Biochemist: What surface does this nanobody cover on its target, an AbrB family transcriptional regulator from Marinoscillum?

The target sequence is MAKRLVRILPEKIADHFQGDQYLSFVSHDATVTLATPLSLKSDTLKVKNTKGHILHLPLAQLDEIWAEVKAE

The starting nanobody is QVQLQESGGGLVQAGGSLRLSCAASGYSVSTLRVGWYRQAPGKEREFVAAIRRDGSTRYADSVKGRFTISRDNAKNTVYLQMNSLKPEDTAVYYCAAVSYYGPPTQYWGQGTQVTVSS

Predicted complex (target, then binder):
Amino acid sequence: MAKRLVRILPEKIADHFQGDQYLSFVSHDATVTLATPLSLKSDTLKVKNTKGHILHLPLAQLDEIWAEVKAE
Amino acid sequence: QVQLQESGGGLVQAGGSLRLSCAASGYSVSTLRVGWYRQAPGKEREFVAAIRRDGSTRYADSVKGRFTISRDNAKNTVYLQMNSLKPEDTAVYYCAAVSYYGPPTQYWGQGTQVTVSS
Repeated sequence: MAKRLVRILPEKIADHFQGDQYLSFVSHDATVTLATPLSLKSDTLKVKNTKGHILHLPLAQLDEIWAEVKAE
Repeated sequence: QVQLQESGGGLVQAGGSLRLSCAASGYSVSTLRVGWYRQAPGKEREFVAAIRRDGSTRYADSVKGRFTISRDNAKNTVYLQMNSLKPEDTAVYYCAAVSYYGPPTQYWGQGTQVTVSS
């Protein structure tokens, strides 16, 4: 079973709230955060990382958002 | 996994130019997001420039118009051309890459010193 990465456009991020899907958030400052997105307020994304910590990621600092999905 | 080796650093007078190289092994640079970052003594590391897999680029405002990032797939190397250097550009410059084989994962080089004298 193969997996692939699908890019999530920032305007589609709300489709991923309320789930338990982990996404990879790549910032332009070299940080990669693996977390579940929870909400977006004032252009700042609230996420929960794999250790259960709540982080706030300003959209302006994010370069890419990726989801891992099963290849069909 | 990817291994990154920076080179090309050194001492240069203000107004001068240097070209940094980031040679990659393990993966083709065309499959990586590659960026340059720098850290001056007593300061946090800051983003300088990046080239994405599709070839698009991004620069920090402090270097726009002076620095150019480029990629040579045949040599598996990413370059940072630094022109019109200023003393505030003095830092250790790091190459970093994001691999997309599986969950995105970032890898770092060891750094190369750039010193700009006035």

Structural biologist: It covers strands bearing the target's Leu5, Ala30, Trp66 and acidic Asp63 and Glu64, plus a loop containing His28 and Asp29. Numbering runs sequentially along each chain, without an antibody scheme. All structures and binding effects here are computed, not measured.

Biochemist: In the binder's CDR3, Tyr100 rests against the target's Leu5, Glu64 and Trp66 and hydrogen-bonds to Glu64, while Gly102 grazes target Leu5 and Glu68. Would Y100F with G102Q make binding worse or better?

Structural biologist: Worse, by prediction. The candidate has no reliable placement on the target. Losing the hydroxyl or crowding position 102 could each be responsible.

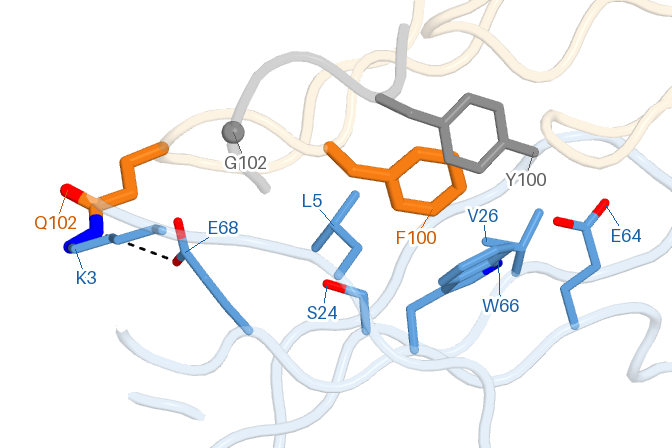
Y100F and G102Q near target Leu5, Glu64, Trp66 and Glu68, with old side chains gray, new ones orange and target residues blue. In every panel, a dashed line is a polar contact in that particular model; the text goes by what most predictions agree on, which may be fewer bonds.

Biochemist: The binder's Arg33, in CDR1, forms salt bridges with target Asp63 and Glu64. Is binding diminished by R33G?

Structural biologist: Yes, predicted binding is diminished, and no convincing complex emerges. Removing the whole side chain probably leaves a gap and may loosen the loop.

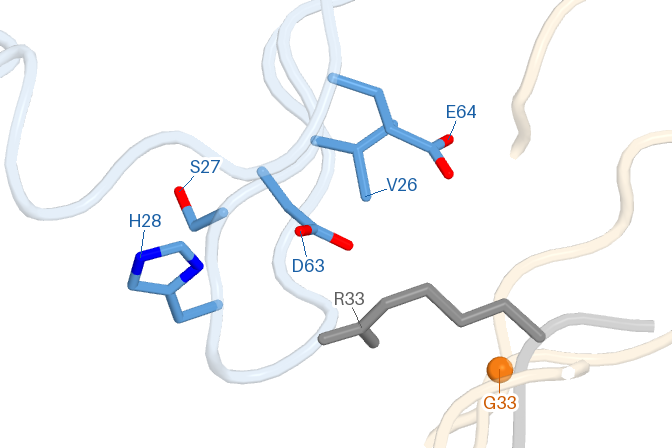
R33G beside target Val26, His28, Asp63 and Glu64.

Biochemist: The binder's Arg52, in CDR2, pairs with target Asp63. Should I prioritize R52E together with Y100F, which removes the hydroxyl bonded to target Glu64?

Structural biologist: No, expected binding falls. The arrangement is uncertain, but glutamate could repel the acidic patch. Neither mutation is isolated, so either may contribute.

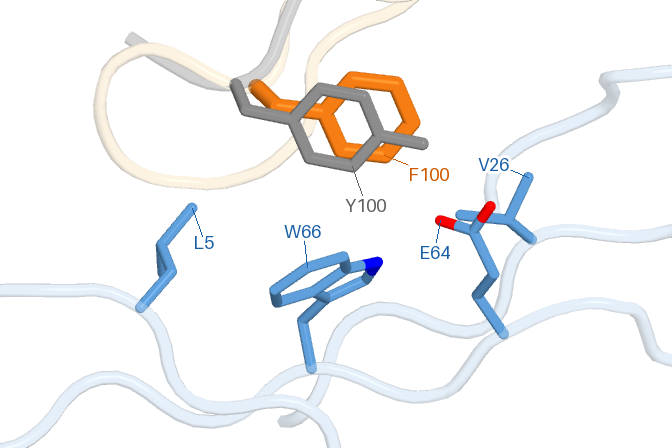
Y100F with target Leu5, Val26, Glu64 and Trp66.

Biochemist: Is Y100N alone, replacing the ring that lies on target Leu5 and Trp66, bad news for binding?

Structural biologist: Yes, the prediction is bad news, with no dependable contacts to describe. Asparagine can hydrogen-bond, but is probably too short to stand in for tyrosine.

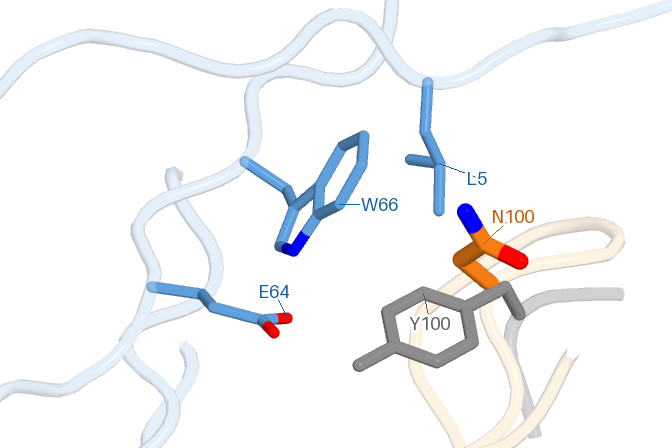
Y100N beside target Leu5, Glu64 and Trp66.

Biochemist: That tyrosine also touches the target's acidic Glu64. Is complex formation favoured or disfavoured by Y100K?

Structural biologist: Disfavoured in the modelling, which finds no settled binding position. A complementary charge apparently cannot replace a broad ring with a polar tip.

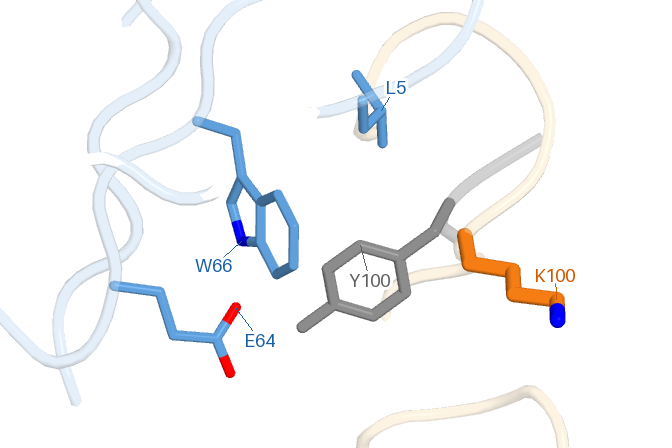
Y100K laid onto the earlier design's pose, with target Leu5, Glu64 and Trp66.

Biochemist: Given the tyrosine's nonpolar partners, target Leu5 and Trp66, would Y100V make a worse binder or a better one?

Structural biologist: A worse one, as computed, again without a clear placement. Valine is hydrophobic but presumably lacks the reach, and has no hydroxyl. The starting design remains the running best.

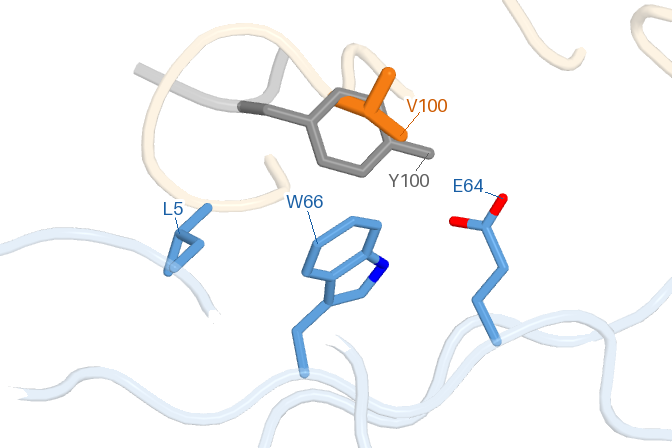
Y100V facing target Leu5, Glu64 and Trp66.

Biochemist: The binder's Gly102 only brushes target Leu5 and Glu68. Is binding diminished in the G102A candidate?

Structural biologist: No, it is predicted to be enhanced. Alanine settles against the target's Lys3, Leu5 and Glu68. Its methyl group probably fills a small space and may steady CDR3. G102A enters the running best.

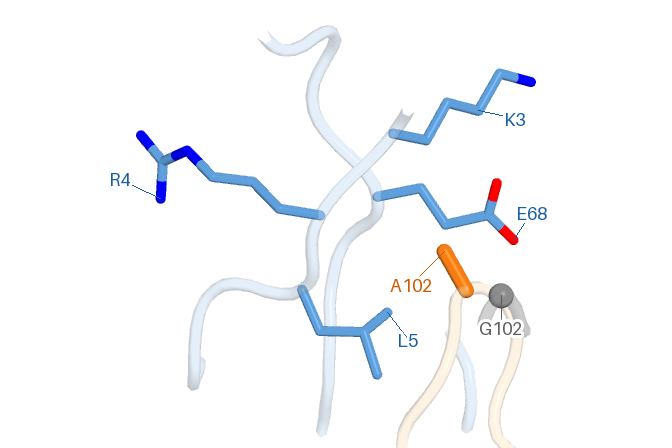
G102A among target Lys3, Arg4, Leu5 and Glu68.

Biochemist: Next door, the binder's Pro103 makes only glancing contact with target Ser24 and Glu68. Should I prioritize P103L?

Structural biologist: Yes, predicted binding rises greatly. Leucine reaches the target's Tyr22, Leu23, Ser24, Leu34, Trp66, Ala67 and Glu68, with a backbone hydrogen bond to Glu68. It seems to fill a largely hydrophobic hollow, and unlike proline it has a backbone NH to donate. Binder Pro104 also gains a backbone hydrogen bond to target Ser24, although binder Tyr100 leaves target Leu5. P103L is carried forward.

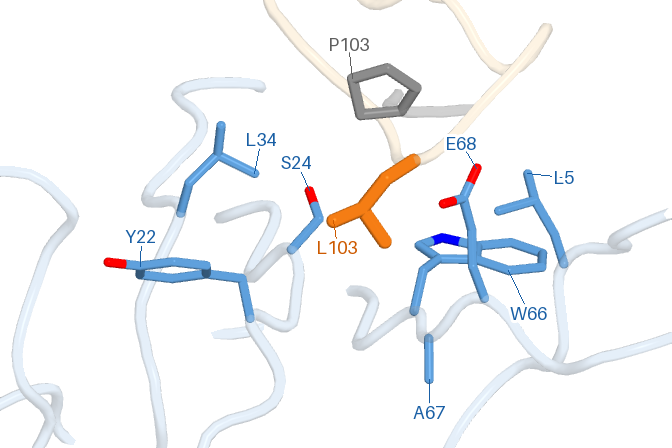
P103L among target Tyr22, Ser24, Leu34, Trp66, Ala67 and Glu68.

Biochemist: Besides its salt bridges, binder Arg33 now touches target Ala30 and hydrogen-bonds to the backbone of Ser27 and His28. Binder Tyr101, in CDR3, has no steady partner. Is R33F with Y101K bad news?

Structural biologist: No, it is good news for modelled binding. Phe33 gives up the polar contacts and lies against target Val26 and Ala30, while Lys101 makes no lasting contact. The binder's framework Tyr37 gains contact with target Thr31 and a hydrogen bond to the Ala30 backbone. Covering a nonpolar patch may explain the gain, but the mutations cannot be credited separately. Both join the running best.

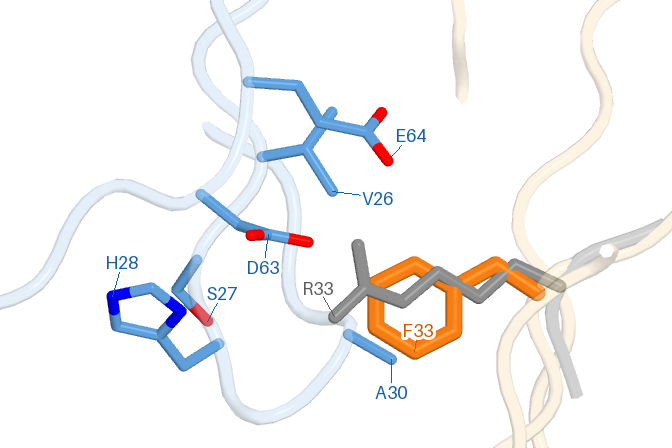
R33F near target Val26, Ala30, Asp63 and Glu64.

Biochemist: Binder Leu103 sits against target Ser24, Leu34, Trp66, Ala67 and Glu68. Does the reversion L103P favour or disfavour the complex?

Structural biologist: It is predicted to disfavour it strongly. Proline touches only target Glu68, and the backbone hydrogen bonds from binder positions 103 and 104 disappear. This supports the idea that leucine anchors that stretch of CDR3.

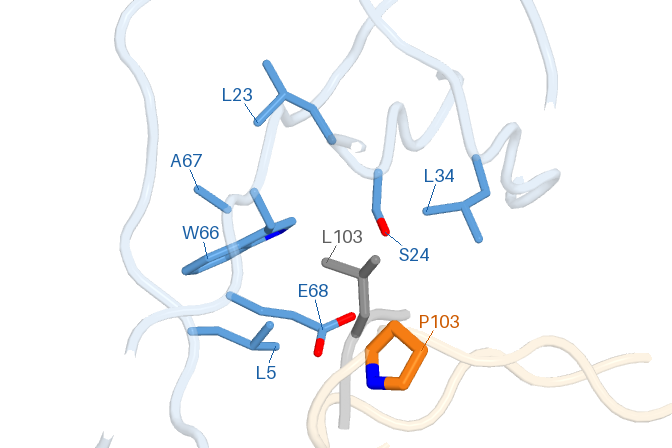
L103P with target Ser24, Leu34, Trp66 and Glu68.

Biochemist: Would R52L with L103H, replacing both the arginine paired with target Asp63 and that leucine beside target Trp66, make binding worse or better?

Structural biologist: Far worse, by prediction, with no trustworthy geometry. Leucine cannot form the salt bridge, and polar histidine may suit the hollow poorly, but their shares of the loss are unknown.

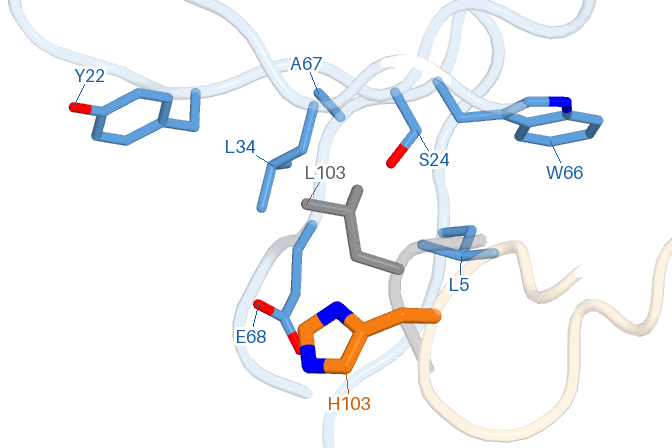
L103H among target Ser24, Leu34, Trp66 and Ala67.

Biochemist: The binder's Arg58, in CDR2, leans on target His28 and forms a salt bridge with Asp29. Does R58N diminish binding?

Structural biologist: No, computed binding is about the same. Asparagine hydrogen-bonds to the target's His28 backbone, perhaps offsetting the missing salt bridge, while binder Tyr37 loses its bond to target Ala30. The running best keeps Arg58.

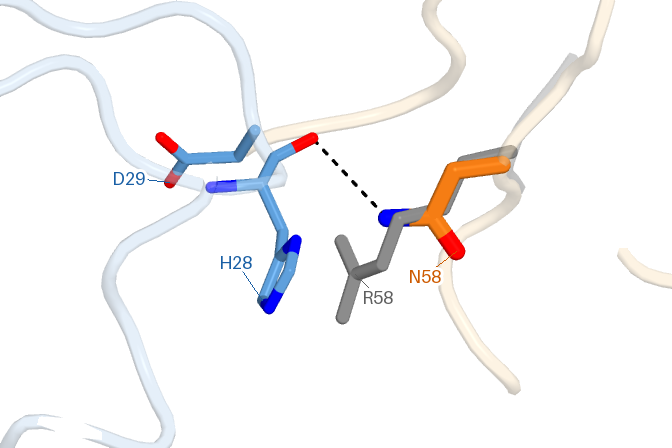
R58N beside target His28 and Asp29.

Biochemist: Binder Phe33 covers target Val26 and Ala30, and binder Arg58 meets target His28 and Asp29. Should I prioritize F33Y with R58H?

Structural biologist: No, predicted binding falls. Tyr33 keeps the packing and adds hydrogen bonds to target Asp63 and the His28 backbone. His58 touches target His28 and bonds to its backbone, but lacks the salt bridge, and binder Tyr37 again loses its Ala30 bond. These contacts do not clearly explain the decline, since R58N tolerates similar losses.

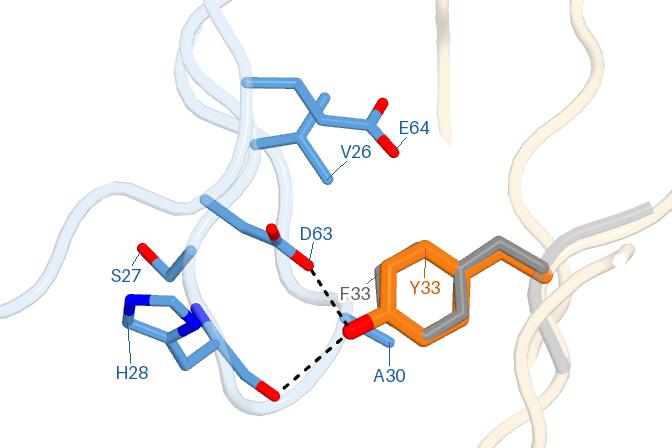
F33Y near target Val26, His28, Ala30 and Asp63.

Biochemist: In CDR3, binder Pro104 nestles against target Leu5, Ser24 and Trp66, its backbone bonded to Ser24. Is P104Y bad news?

Structural biologist: Yes, very bad news for expected binding. No credible complex forms in the model. Tyrosine may be too large, and it gives up proline's restraint on the loop.

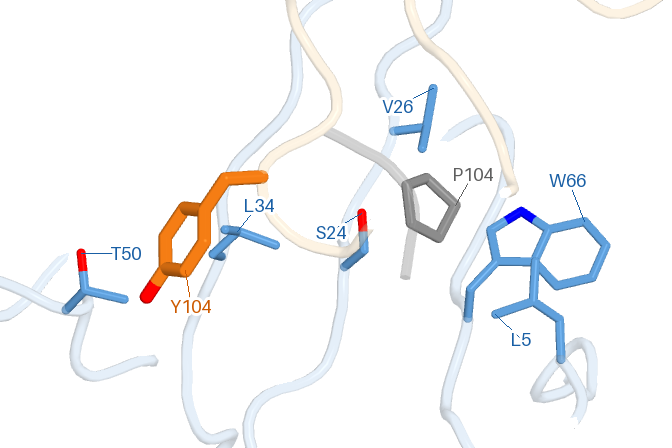
P104Y laid onto the earlier design's pose, with target Leu5, Ser24 and Trp66.

Biochemist: Returning to binder Leu103, against target Leu34, Trp66 and Ala67, is complex formation favoured or disfavoured by L103S?

Structural biologist: Strongly disfavoured, as modelled, and the placement becomes unreliable. Serine retains a backbone NH, so leucine's advantage probably depends on its nonpolar bulk.

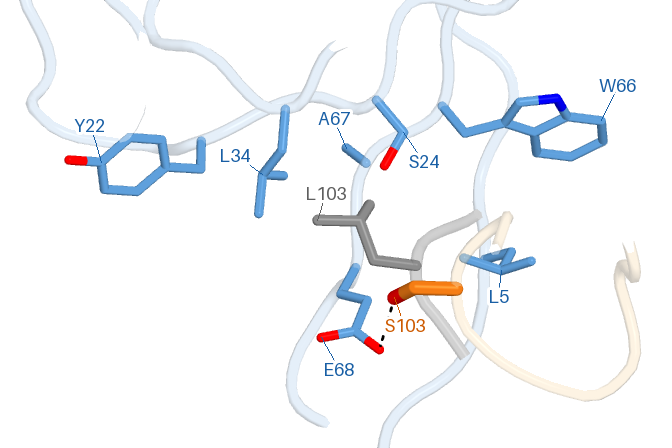
L103S with target Ser24, Leu34, Trp66 and Ala67.

Biochemist: The binder's Asp54, in CDR2, has no persistent contact with the target. Would D54S make binding worse or better?

Structural biologist: Neither, to judge from the prediction. Serine also finds no steady partner, which likely explains the indifference. The mutation is not kept.

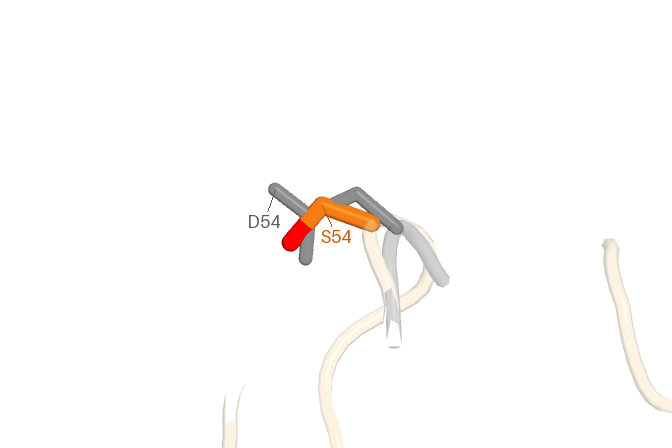
D54S, with no target residue close enough to be drawn.

Biochemist: Is binding diminished when P104Q replaces the proline lying on target Leu5, Ser24 and Trp66?

Structural biologist: Yes, predicted binding drops sharply, leaving no well-defined arrangement. Flexible, polar glutamine fares like tyrosine, suggesting that this site needs proline's compact shape or its rigidity.

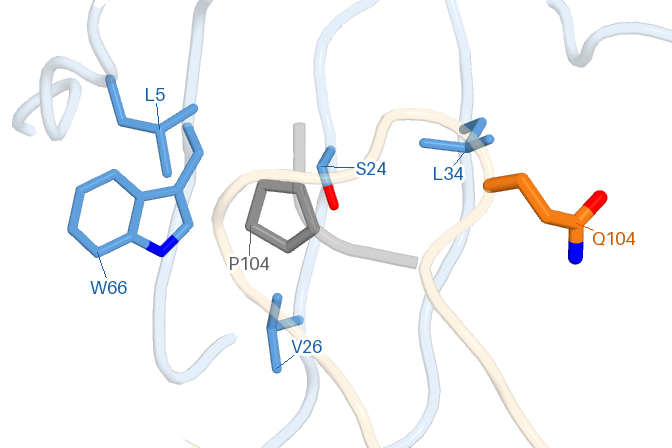
P104Q laid onto the earlier design's pose, with target Leu5, Ser24 and Trp66.

Biochemist: The binder's Thr105, in CDR3, touches target Leu34. Should I prioritize T105I?

Structural biologist: There is no particular reason to, as computed binding is essentially unchanged. Isoleucine touches the same Leu34, so its extra hydrophobic surface seems to find nothing more to cover. Thr105 stays.

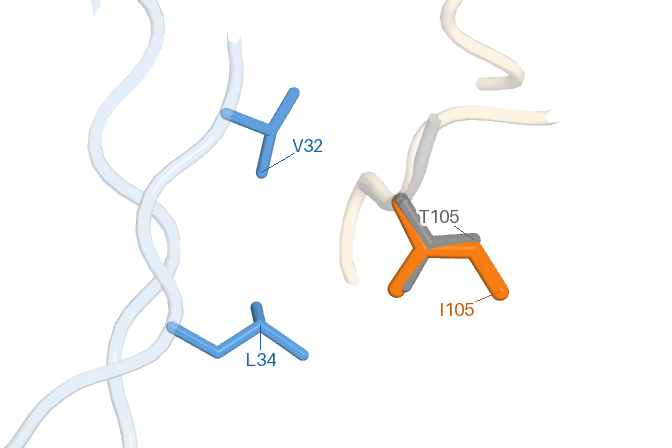
T105I beside target Val32 and Leu34.

Biochemist: Which candidate is best overall?

Structural biologist: The one carrying R33F, Y101K, G102A and P103L. It is predicted to bind far better than the start, with moderate confidence in its modelled interface.

Its sequence is QVQLQESGGGLVQAGGSLRLSCAASGYSVSTLFVGWYRQAPGKEREFVAAIRRDGSTRYADSVKGRFTISRDNAKNTVYLQMNSLKPEDTAVYYCAAVSYKALPTQYWGQGTQVTVSS

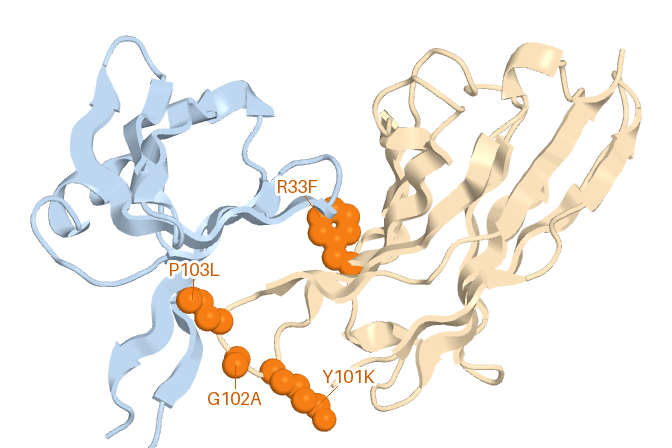
The whole final complex, with the target pale blue, the binder pale orange and side chains that differ from the start as orange spheres.

Biochemist: What does this target want from a binder?

Structural biologist: The predictions favour a CDR3 fitted closely around the target's Trp66. That means tyrosine at binder position 100, reaching target Glu64, a small alanine at 102, leucine at 103 and proline at 104, with backbone hydrogen bonds to target Glu68 and Ser24. They also favour a substantial side chain at 33, where phenylalanine, introduced alongside Lys101, covers target Val26 and Ala30. Binder Tyr37 bonds to the target's backbone nearby, and binder Arg52 keeps its salt bridge to target Asp63, though neither is examined alone.

Binder positions 54, 58 and 105 each tolerate the single mutation tried. The predictions argue against glycine at 33, against replacing Tyr100, and most strongly against proline or a polar residue at 103 and a larger residue in place of Pro104.